The target is L-threonylcarbamoyladenylate synthase from Seleniivibrio.

Target sequence: MLIAPLRNLSEIFRQALRQGEPVIFPTDTIYGIGAPLSDKKANEKIFEIKGRDRTKPFPVLISSFSQAEELAHFDEHQKKIMDFLWSKGSFTIILKAGKGVEGLYTLDGNIALRVPFMPVLRQIIDKTGAISATSANLSGVEYCGDFKTILNTFKDLVHYYSFQDITGQNSSVIIDLTHPKPILIRGVFDIETLSRI

Starting nanobody, numbered sequentially: EVQLVESGGGLVQPGGSLRLSCAASDYTFRFYEMGWYRQAPGKGREFVAAIYPGGRTFYADSVKGRFTISRDNSKNTVYLQMNSLRAEDTAVYYCAATIPFDDDSPYWGQGTQVTVSS

A model of the two together, with the target as the first chain:
């Protein structure tokens, strides 16, 4: 079992990749469990570990529009909305999936992307490429943000951990851009703000 | 916060039918994946059926062809039509609401008992 501070997260992902294993790590919202998209073995293990239905893909964390263009299809108007939202906070944005994107990350031809509102994590993603991320809880069990509780829950299933104190307790706001008008799927946000962009 | 209230459970003979309902309190219901899970005594909670906002459905192999999930967005209600009931269908049935691409912290109802017995 490897447990280290957030600043070591890039090294932790590198070691976990050699074993095809996922990592539990802090995000700008809550603790996540995830792996680089290139690590297919680790991503498939996340479904097993969480008891999660394989028809329920995870959001994907990215650090740049270059990574977004590899994973999703969007026009210039959608891009302006994405830029606005990701400059304001932690938003998960549902978009049409790009060509060749693995079915493990898509639902009905769509993909969910988030740029973390957290510079250190964005810098790590620059090096690893896009990272899958879902909440660090067993499927059907309420998320608990306490690191000791997370560790006790997963210690026999997950062997790679990064930690940092997290002040947030809420998941990201989710906005769907795959329709003619933006749709607020989860969270608190004045969706009409986007009509002026 | 979404609140879910199940109804329609009861006692039924093998081969009989029941219709479960789950009413949601949130007007954003039409954007949620809705599902039914069940838990028999001494077992873990298991997946039964799900319906996505766009109407796509999924079923556990054990209930395919016998159970039908549907939704009425104007009433914020999801239904489970259960036909050809068997003793092994006896369980507490739970409604769940999750957001597509979301974490695995669904909103749960309190459950409704279904008992299949002669």
């Amino acid at each position: 079992m490897l447990i280290a501070p957030l600043r070591n997260l890039s090294e932790i992902f590198r070691q976990a990749l050699r074993q095809g294993e996922p990592v539990i790590f802090p995000t700008d919202t809550i603790y996540g469990i995830g792996a680089p998209l290139s690590d297919k073995k680790a991503n498939e293990k996340i479904f097993e570990i969480k008891g999660r239905d394989r028809t329920k893909p995870f959001p994907v964390l990215i650090s740049s529009f270059s990574q977004a263009e590899e994973l999703a299809h969007f026009d210039e108007h959608q891009k302006k909305i994405m830029d606005f939202l990701w400059s304001k906070g932690s938003f998960t944005i549902i978009l049409k999936a790009g060509k060749g994107v693995e079915g493990l990350y898509t639902l009905d031809g769509n993909i969910a992307l988030r740029v973390p509102f957290m510079p250190v994590l964005r810098q790590i993603i620059d090096k690893t490429g896009a990272i899958s991320a879902t909440s660090a809880n067993l499927s059907g069990v309420e998320y608990c943000g306490d690191f000791k509780t997370i560790l006790n829950t997963f210690k026999d299933l997950v062997h790679y951990y990064s930690f940092q104190d997290i002040t947030g307790q809420n998941s990201s706001v989710i906005i769907d851009l795959t329709h003619p008008k933006p749709i607020l799927i989860r969270g608190v946000f004045d969706i009409e703000t986007l009509s002026r962009i | 916060e979404v609140q879910l209230v199940e109804s329609g459970g009861g006692l039924v003979q093998p081969g009989g039918s029941l219709r479960l309902s789950c009413a949601a309190s949130d007007y954003t219901f039409r954007f949620y994946e809705m599902g039914w899970y069940r838990q028999a005594p001494g077992k873990g909670r298991e997946f039964v059926a799900a319906i996505y906002p766009g109407g796509r459905t999924f079923y556990a192999d054990s209930v395919k062809g016998r159970f039908t999930i549907s939704r009425d967005n104007s009433k914020n209600t999801v239904y489970l039509q259960m036909n050809s009931l068997r003793a092994e269908d006896t369980a507490v049935y739970y409604c769940a609401a999750t957001i597509p691409f979301d974490d695995d912290s669904p909103y749960w109802g309190q459950g409704t008992q279904v008992t299949v017995s002669s």

All structures and binding effects described here are computed, not measured.

Round 1 tests Phe31Leu+Tyr32Arg in the binder's CDR1. Phe31 rests on target Ile183 and Ile185, and Tyr32 grazes the latter. Predicted binding is essentially unchanged, so the starting nanobody remains the working design. Leu31 keeps only target Ile183, while Arg32 hydrogen-bonds to the Ile185 backbone, perhaps offsetting the lost packing.

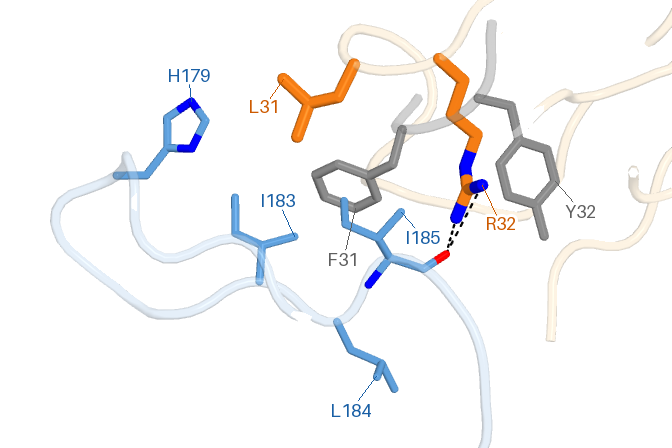
Phe31Leu+Tyr32Arg, with old side chains in gray, new ones in orange, and target His179, Ile183, Leu184 and Ile185 in blue. The close-ups each come from a single predicted structure, whose polar contacts are dashed; a bond that most other predictions lack is treated as absent in the text.

Round 2 introduces Glu33Asp+Pro100Tyr+Asp104Arg. Glu33 forms a salt bridge with target Lys56, Pro100 skims target Leu107 and Ile174, and Asp104 pairs with target Lys50 and Arg52. The predicted effect is neutral, and the mutations are dropped. In a shifted pose, Asp33 keeps the bridge, Tyr100 meets target Pro57 and Leu107, and Arg104 reaches target Ile30 and Ser171. These gains may balance the lost charge pairs.

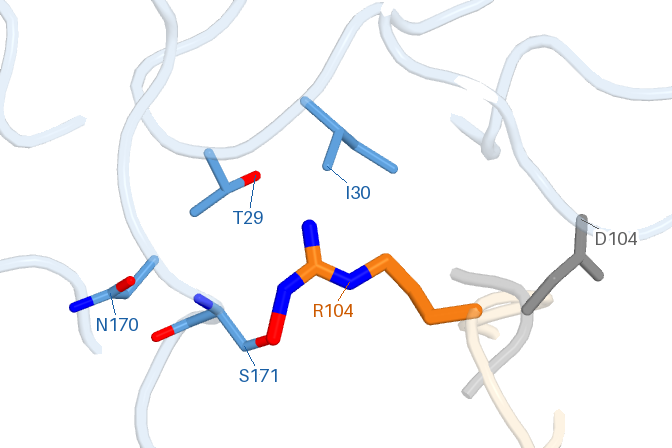
Asp104Arg near target Ile30 and Ser171, with the old binder overlaid on the new pose.

Round 3 alters CDR3 with Pro100Ala+Phe101Trp+Pro106Phe. The prolines contribute little contact, while Phe101 occupies a hydrophobic pocket of target Pro57, Ile94, Leu107, Ile111 and Ala112. Predicted binding is improved, and this becomes the working design. The pose shifts, and Trp101 additionally reaches target Phe58, Pro59 and Asn110. The Ala100 backbone hydrogen-bonds to target Arg52, and Phe106 covers target Gly140. Better pocket filling is a plausible cause, although no mutation is isolated.

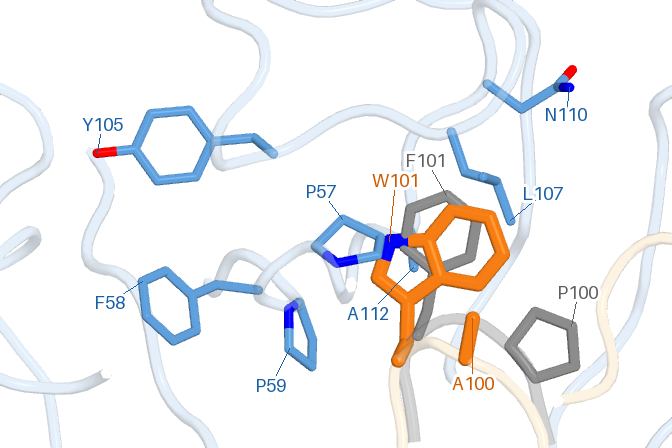
Pro100Ala+Phe101Trp among target Pro57, Phe58, Pro59 and Leu107.

Round 4 makes Thr98Gln+Asp104Ala. Thr98 grazes target Lys56, and Asp104 now contacts target Ile30, Ser135, Ser171 and Arg186. The pair is computed to be favorable and is kept. Gln98 hydrogen-bonds to target Lys56, and the Ala104 backbone to target Ser135 and Tyr143. Together these bonds apparently outweigh a lost salt bridge to target Arg186.

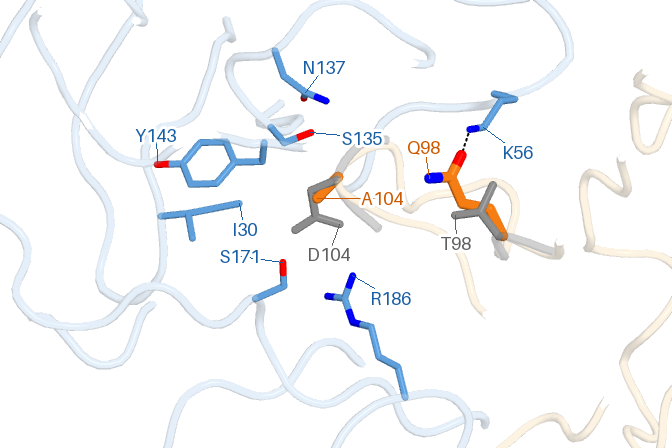
Thr98Gln+Asp104Ala with target Lys56, Ser135, Tyr143 and Arg186.

Round 5 tries Phe31Leu+Tyr52Ser+Trp101Thr. Phe31 now lies against target Leu107 and Asn110, Tyr52 against target Asp53 and Lys56, and Trp101 in the pocket. Predicted binding is greatly reduced, and the set is discarded. No reliable binding arrangement emerges. Threonine probably leaves the pocket underfilled, though two other aromatic rings are also removed.

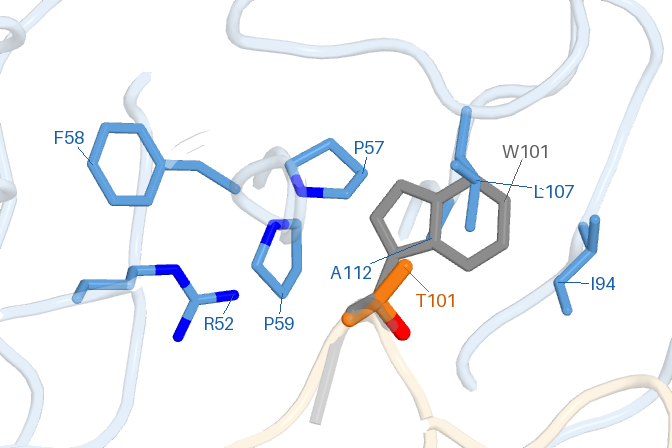
Trp101Thr with target Pro57, Pro59, Ile94 and Leu107.

Round 6 combines Asp26Ile+Trp101Phe+Asp102Trp. Asp26 skims target Ile185, Trp101 fills the pocket, and Asp102 pairs with target Arg186 while its backbone bonds to target Lys56. The predicted effect is strongly negative, so the working design stands. The binder cannot be placed with confidence. Since the starting design accommodates Phe101, suspicion falls on replacing the acid at 102 with a bulky ring.

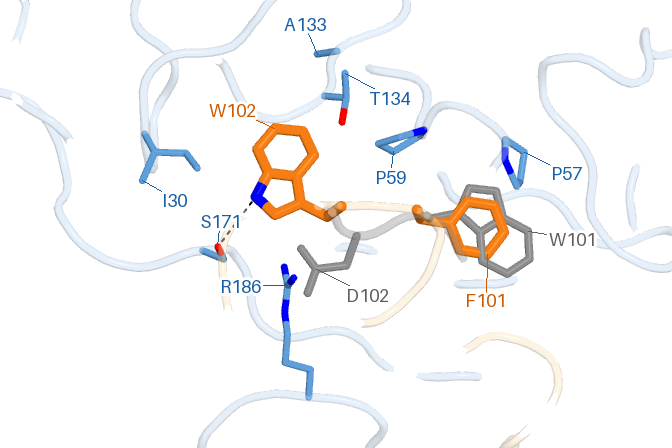
Trp101Phe+Asp102Trp with target Pro57, Pro59, Ser171 and Arg186.

Round 7 examines Glu33Asp+Pro53Ala+Gly54Ser. Glu33 pairs with target Lys56, Pro53 rests on target Leu107, and Gly54 brushes target Thr55. The combination is predicted to boost binding and is adopted. Asp33 and Ala53 retain those partners, while Ser54 packs against target Thr55 and hydrogen-bonds to it, a possible source of the gain. The Ala100 backbone also switches from target Arg52 to Lys56.

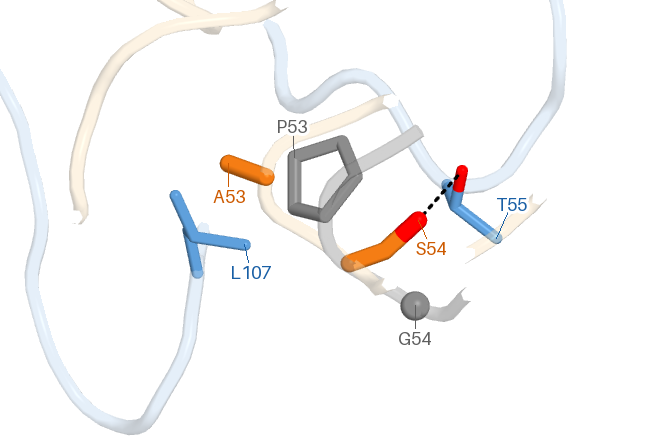
Pro53Ala+Gly54Ser beside target Thr55 and Leu107.

Round 8 tests Ala100Pro+Ala104Gly. Both alanines make backbone hydrogen bonds, Ala100 to target Lys56 and Ala104 to target Ser135 and Tyr143. The pair is computed to be highly unfavorable and is rejected. Pro100 contacts target Arg52 and Leu107 instead, Gly104 loses target Tyr143, and binder Asp102 loses its bond to target Lys56. Proline's constraint and glycine's flexibility may both disturb the loop.

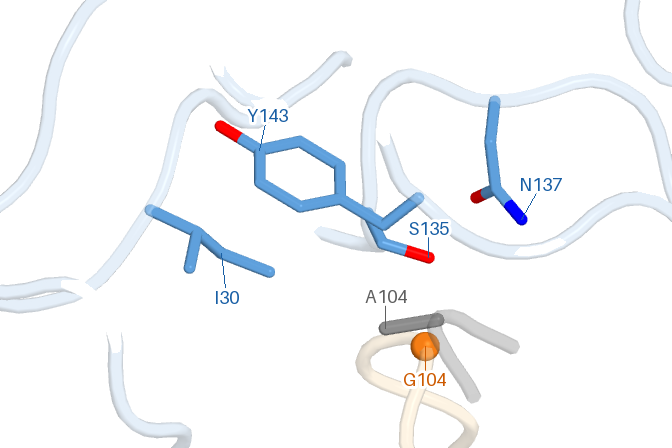
Ala104Gly near target Ser135, Asn137 and Tyr143.

Round 9 makes Tyr32Leu alone, replacing a residue that hydrogen-bonds to the backbone of target Ile185. The predicted effect is positive, and the mutation is carried forward. Leu32 has no stable target contact, but binder Ile99 gains packing against target Arg186. The benefit is probably indirect, perhaps from letting CDR3 settle.

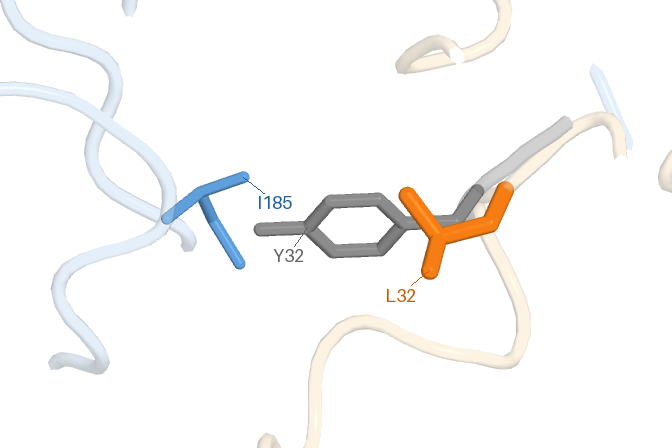
Tyr32Leu beside target Ile185.

Round 10 introduces Arg56Ser+Ile99Phe+Phe106Lys. Binder Arg56 contacts target Asp53 and Thr55, Ile99 lies on target Ile174, Ile185 and Arg186, and Phe106 covers target Gly140. Predicted binding is about the same, and nothing is kept. Ser56 and Lys106 make only glancing contact, while Phe99 trades target Arg186 for Ile94. The new hydrophobic packing may compensate, or the lost contacts may matter little.

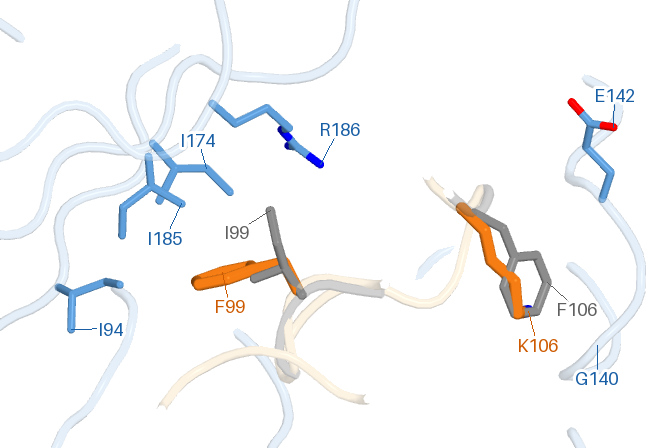
Ile99Phe+Phe106Lys with target Ile94, Gly140, Ile174 and Ile185.

Round 11 tries Ser105Thr, where the serine grazes target Glu142. The mutation is computed to be neutral and is left out. Thr105 finds no lasting partner, suggesting that the added methyl group has nothing to pack against.

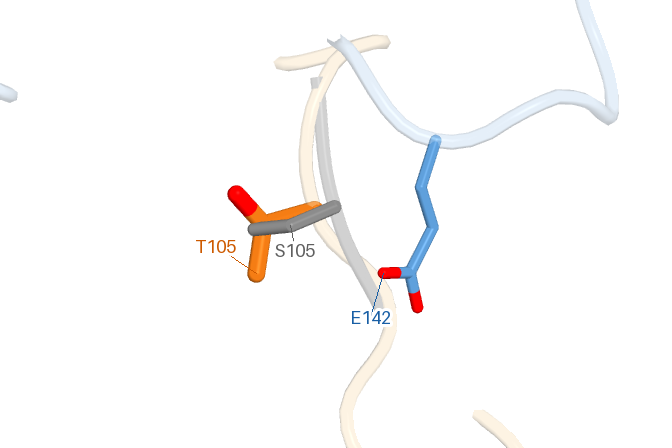
Ser105Thr near target Glu142.

Round 12 tests Phe31Leu by itself, with Phe31 now against target Ile94 and Asn110. Predicted binding is effectively unchanged, and the working design keeps phenylalanine. Leu31 moves to target Ile185, and binder Arg30 loses a hydrogen bond to target Thr178, in what appears to be an even exchange.

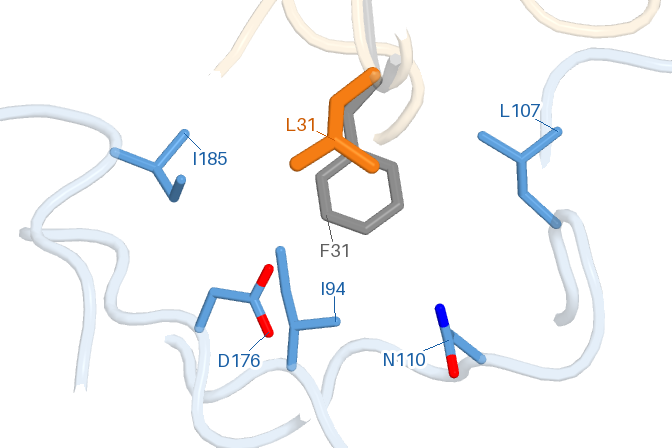
Phe31Leu among target Ile94, Asn110 and Ile185.

Round 13 makes Phe31Leu+Phe58Asn. Phe31 touches target Ile94 and Asn110, and binder Phe58 leans on target Asp53. Predicted binding is improved, and both mutations enter the working design. Leu31 again meets target Ile185, while Asn58 makes no persistent contact. Binder Arg56 gains packing on target Asp53, and binder Trp108 hydrogen-bonds to target Glu142. Comparison with round 12 points to Phe58Asn, possibly because removing the ring lets the arginine approach the acid more closely.

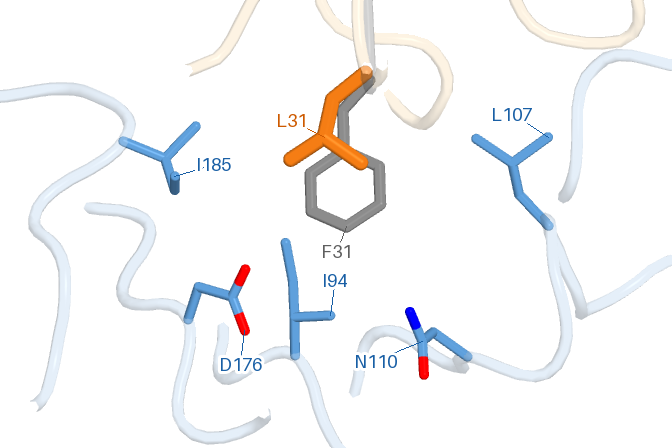
Phe31Leu with target Ile94, Leu107, Asn110 and Ile185.

Round 14 combines Ala53Ile+Ile99Tyr+Asp102Glu. Ala53 touches target Leu107, Ile99 lies on target Ile174, Ile185 and Arg186, and Asp102 engages target Lys56 and Arg186. The set is predicted to diminish binding sharply and is dropped. Ile53 and Glu102 keep their partners, while Tyr99 loses target Ile174 but bonds to the Ile185 backbone. These contacts do not explain so large an effect, though three larger side chains may crowd the interface.

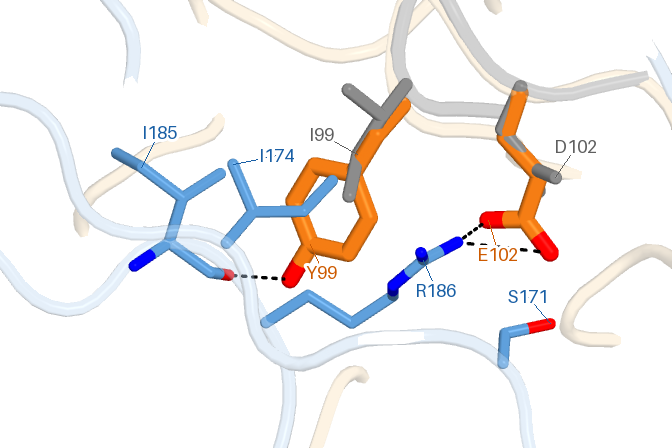
Ile99Tyr+Asp102Glu with target Ile174, Ile185 and Arg186.

Round 15 examines Ser54Val+Gln98Tyr+Ser105Lys. Ser54 hydrogen-bonds to target Thr55, whereas Gln98 and Ser105 at this stage only brush target Lys56 and Glu142, respectively. The predicted effect is strongly negative, and the working design stands. Val54 still touches target Thr55 but lacks the bonding hydroxyl, and Tyr98 and Lys105 make little contact. Binder Asp102 loses its bond to target Lys56, and Asp103 its bridge to target Arg52, so a disturbed CDR3 may contribute.

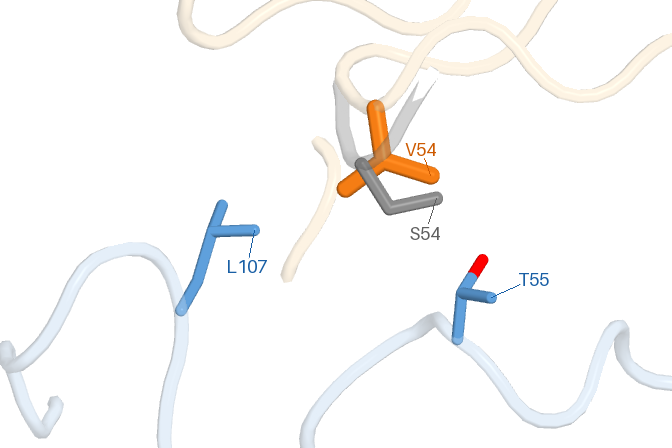
Ser54Val beside target Thr55 and Leu107.

Round 16 tests Thr28Leu+Ala100Val+Tyr107Gln. Thr28 rests on target Ile185, the Ala100 backbone bonds to target Lys56, and binder Tyr107 skims target Arg186. Predicted binding is reduced, and the mutations are discarded. Leu28 keeps its contact, Gln107 has no steady one, and Val100 adds target Leu107. However, binder Ala53, Ile99 and Trp101 lose target Leu107, Ile174 and Phe58, respectively, suggesting that the branched valine displaces its neighbors.

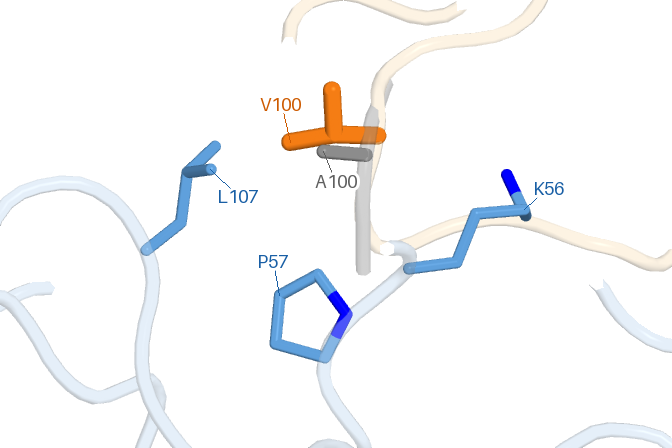
Ala100Val with target Lys56, Pro57 and Leu107.

The best design overall is that of round 13, which also carries the mutations of rounds 3, 4, 7 and 9. Its predicted binding is greatly improved over the start, and its interface is modelled with confidence.

Final sequence: EVQLVESGGGLVQPGGSLRLSCAASDYTFRLLDMGWYRQAPGKGREFVAAIYASGRTNYADSVKGRFTISRDNSKNTVYLQMNSLRAEDTAVYYCAAQIAWDDASFYWGQGTQVTVSS

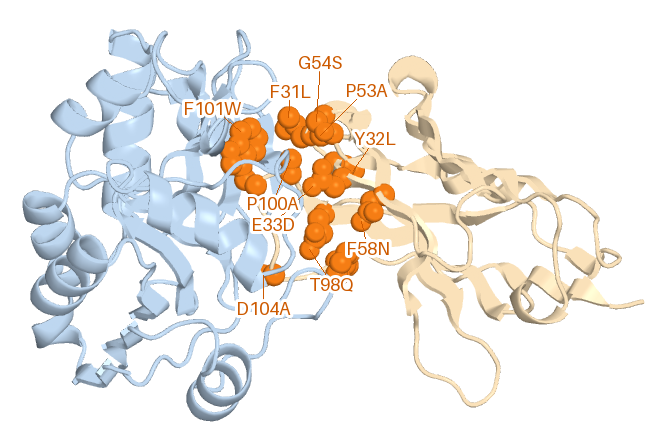
The final complex, with the target in pale blue, the binder in pale orange, and side chains that differ from the start as orange spheres.

The predictions favor a binder anchored by CDR3, with tryptophan at 101 filling the target's hydrophobic pocket around Pro57, Ile94 and Leu107. Aspartates at binder positions 102 and 103 complement target Arg186, Lys50 and Arg52, and an acid at 33 pairs with target Lys56. Alanines at 100 and 104 suit close backbone hydrogen bonding, a nonpolar side chain at 99 covers target Ile174 and Ile185, and serine at 54 offers target Thr55 a hydroxyl. Leucine at 32 and asparagine at 58 are preferred to the original aromatics despite making no steady contact, while 31 accepts leucine or phenylalanine.

The changes to avoid are inferred from combined mutations, so individual blame is uncertain. They include a small residue at binder position 101, a larger one at 102, proline or valine at 100, glycine at 104, and added bulk at 53 or 54.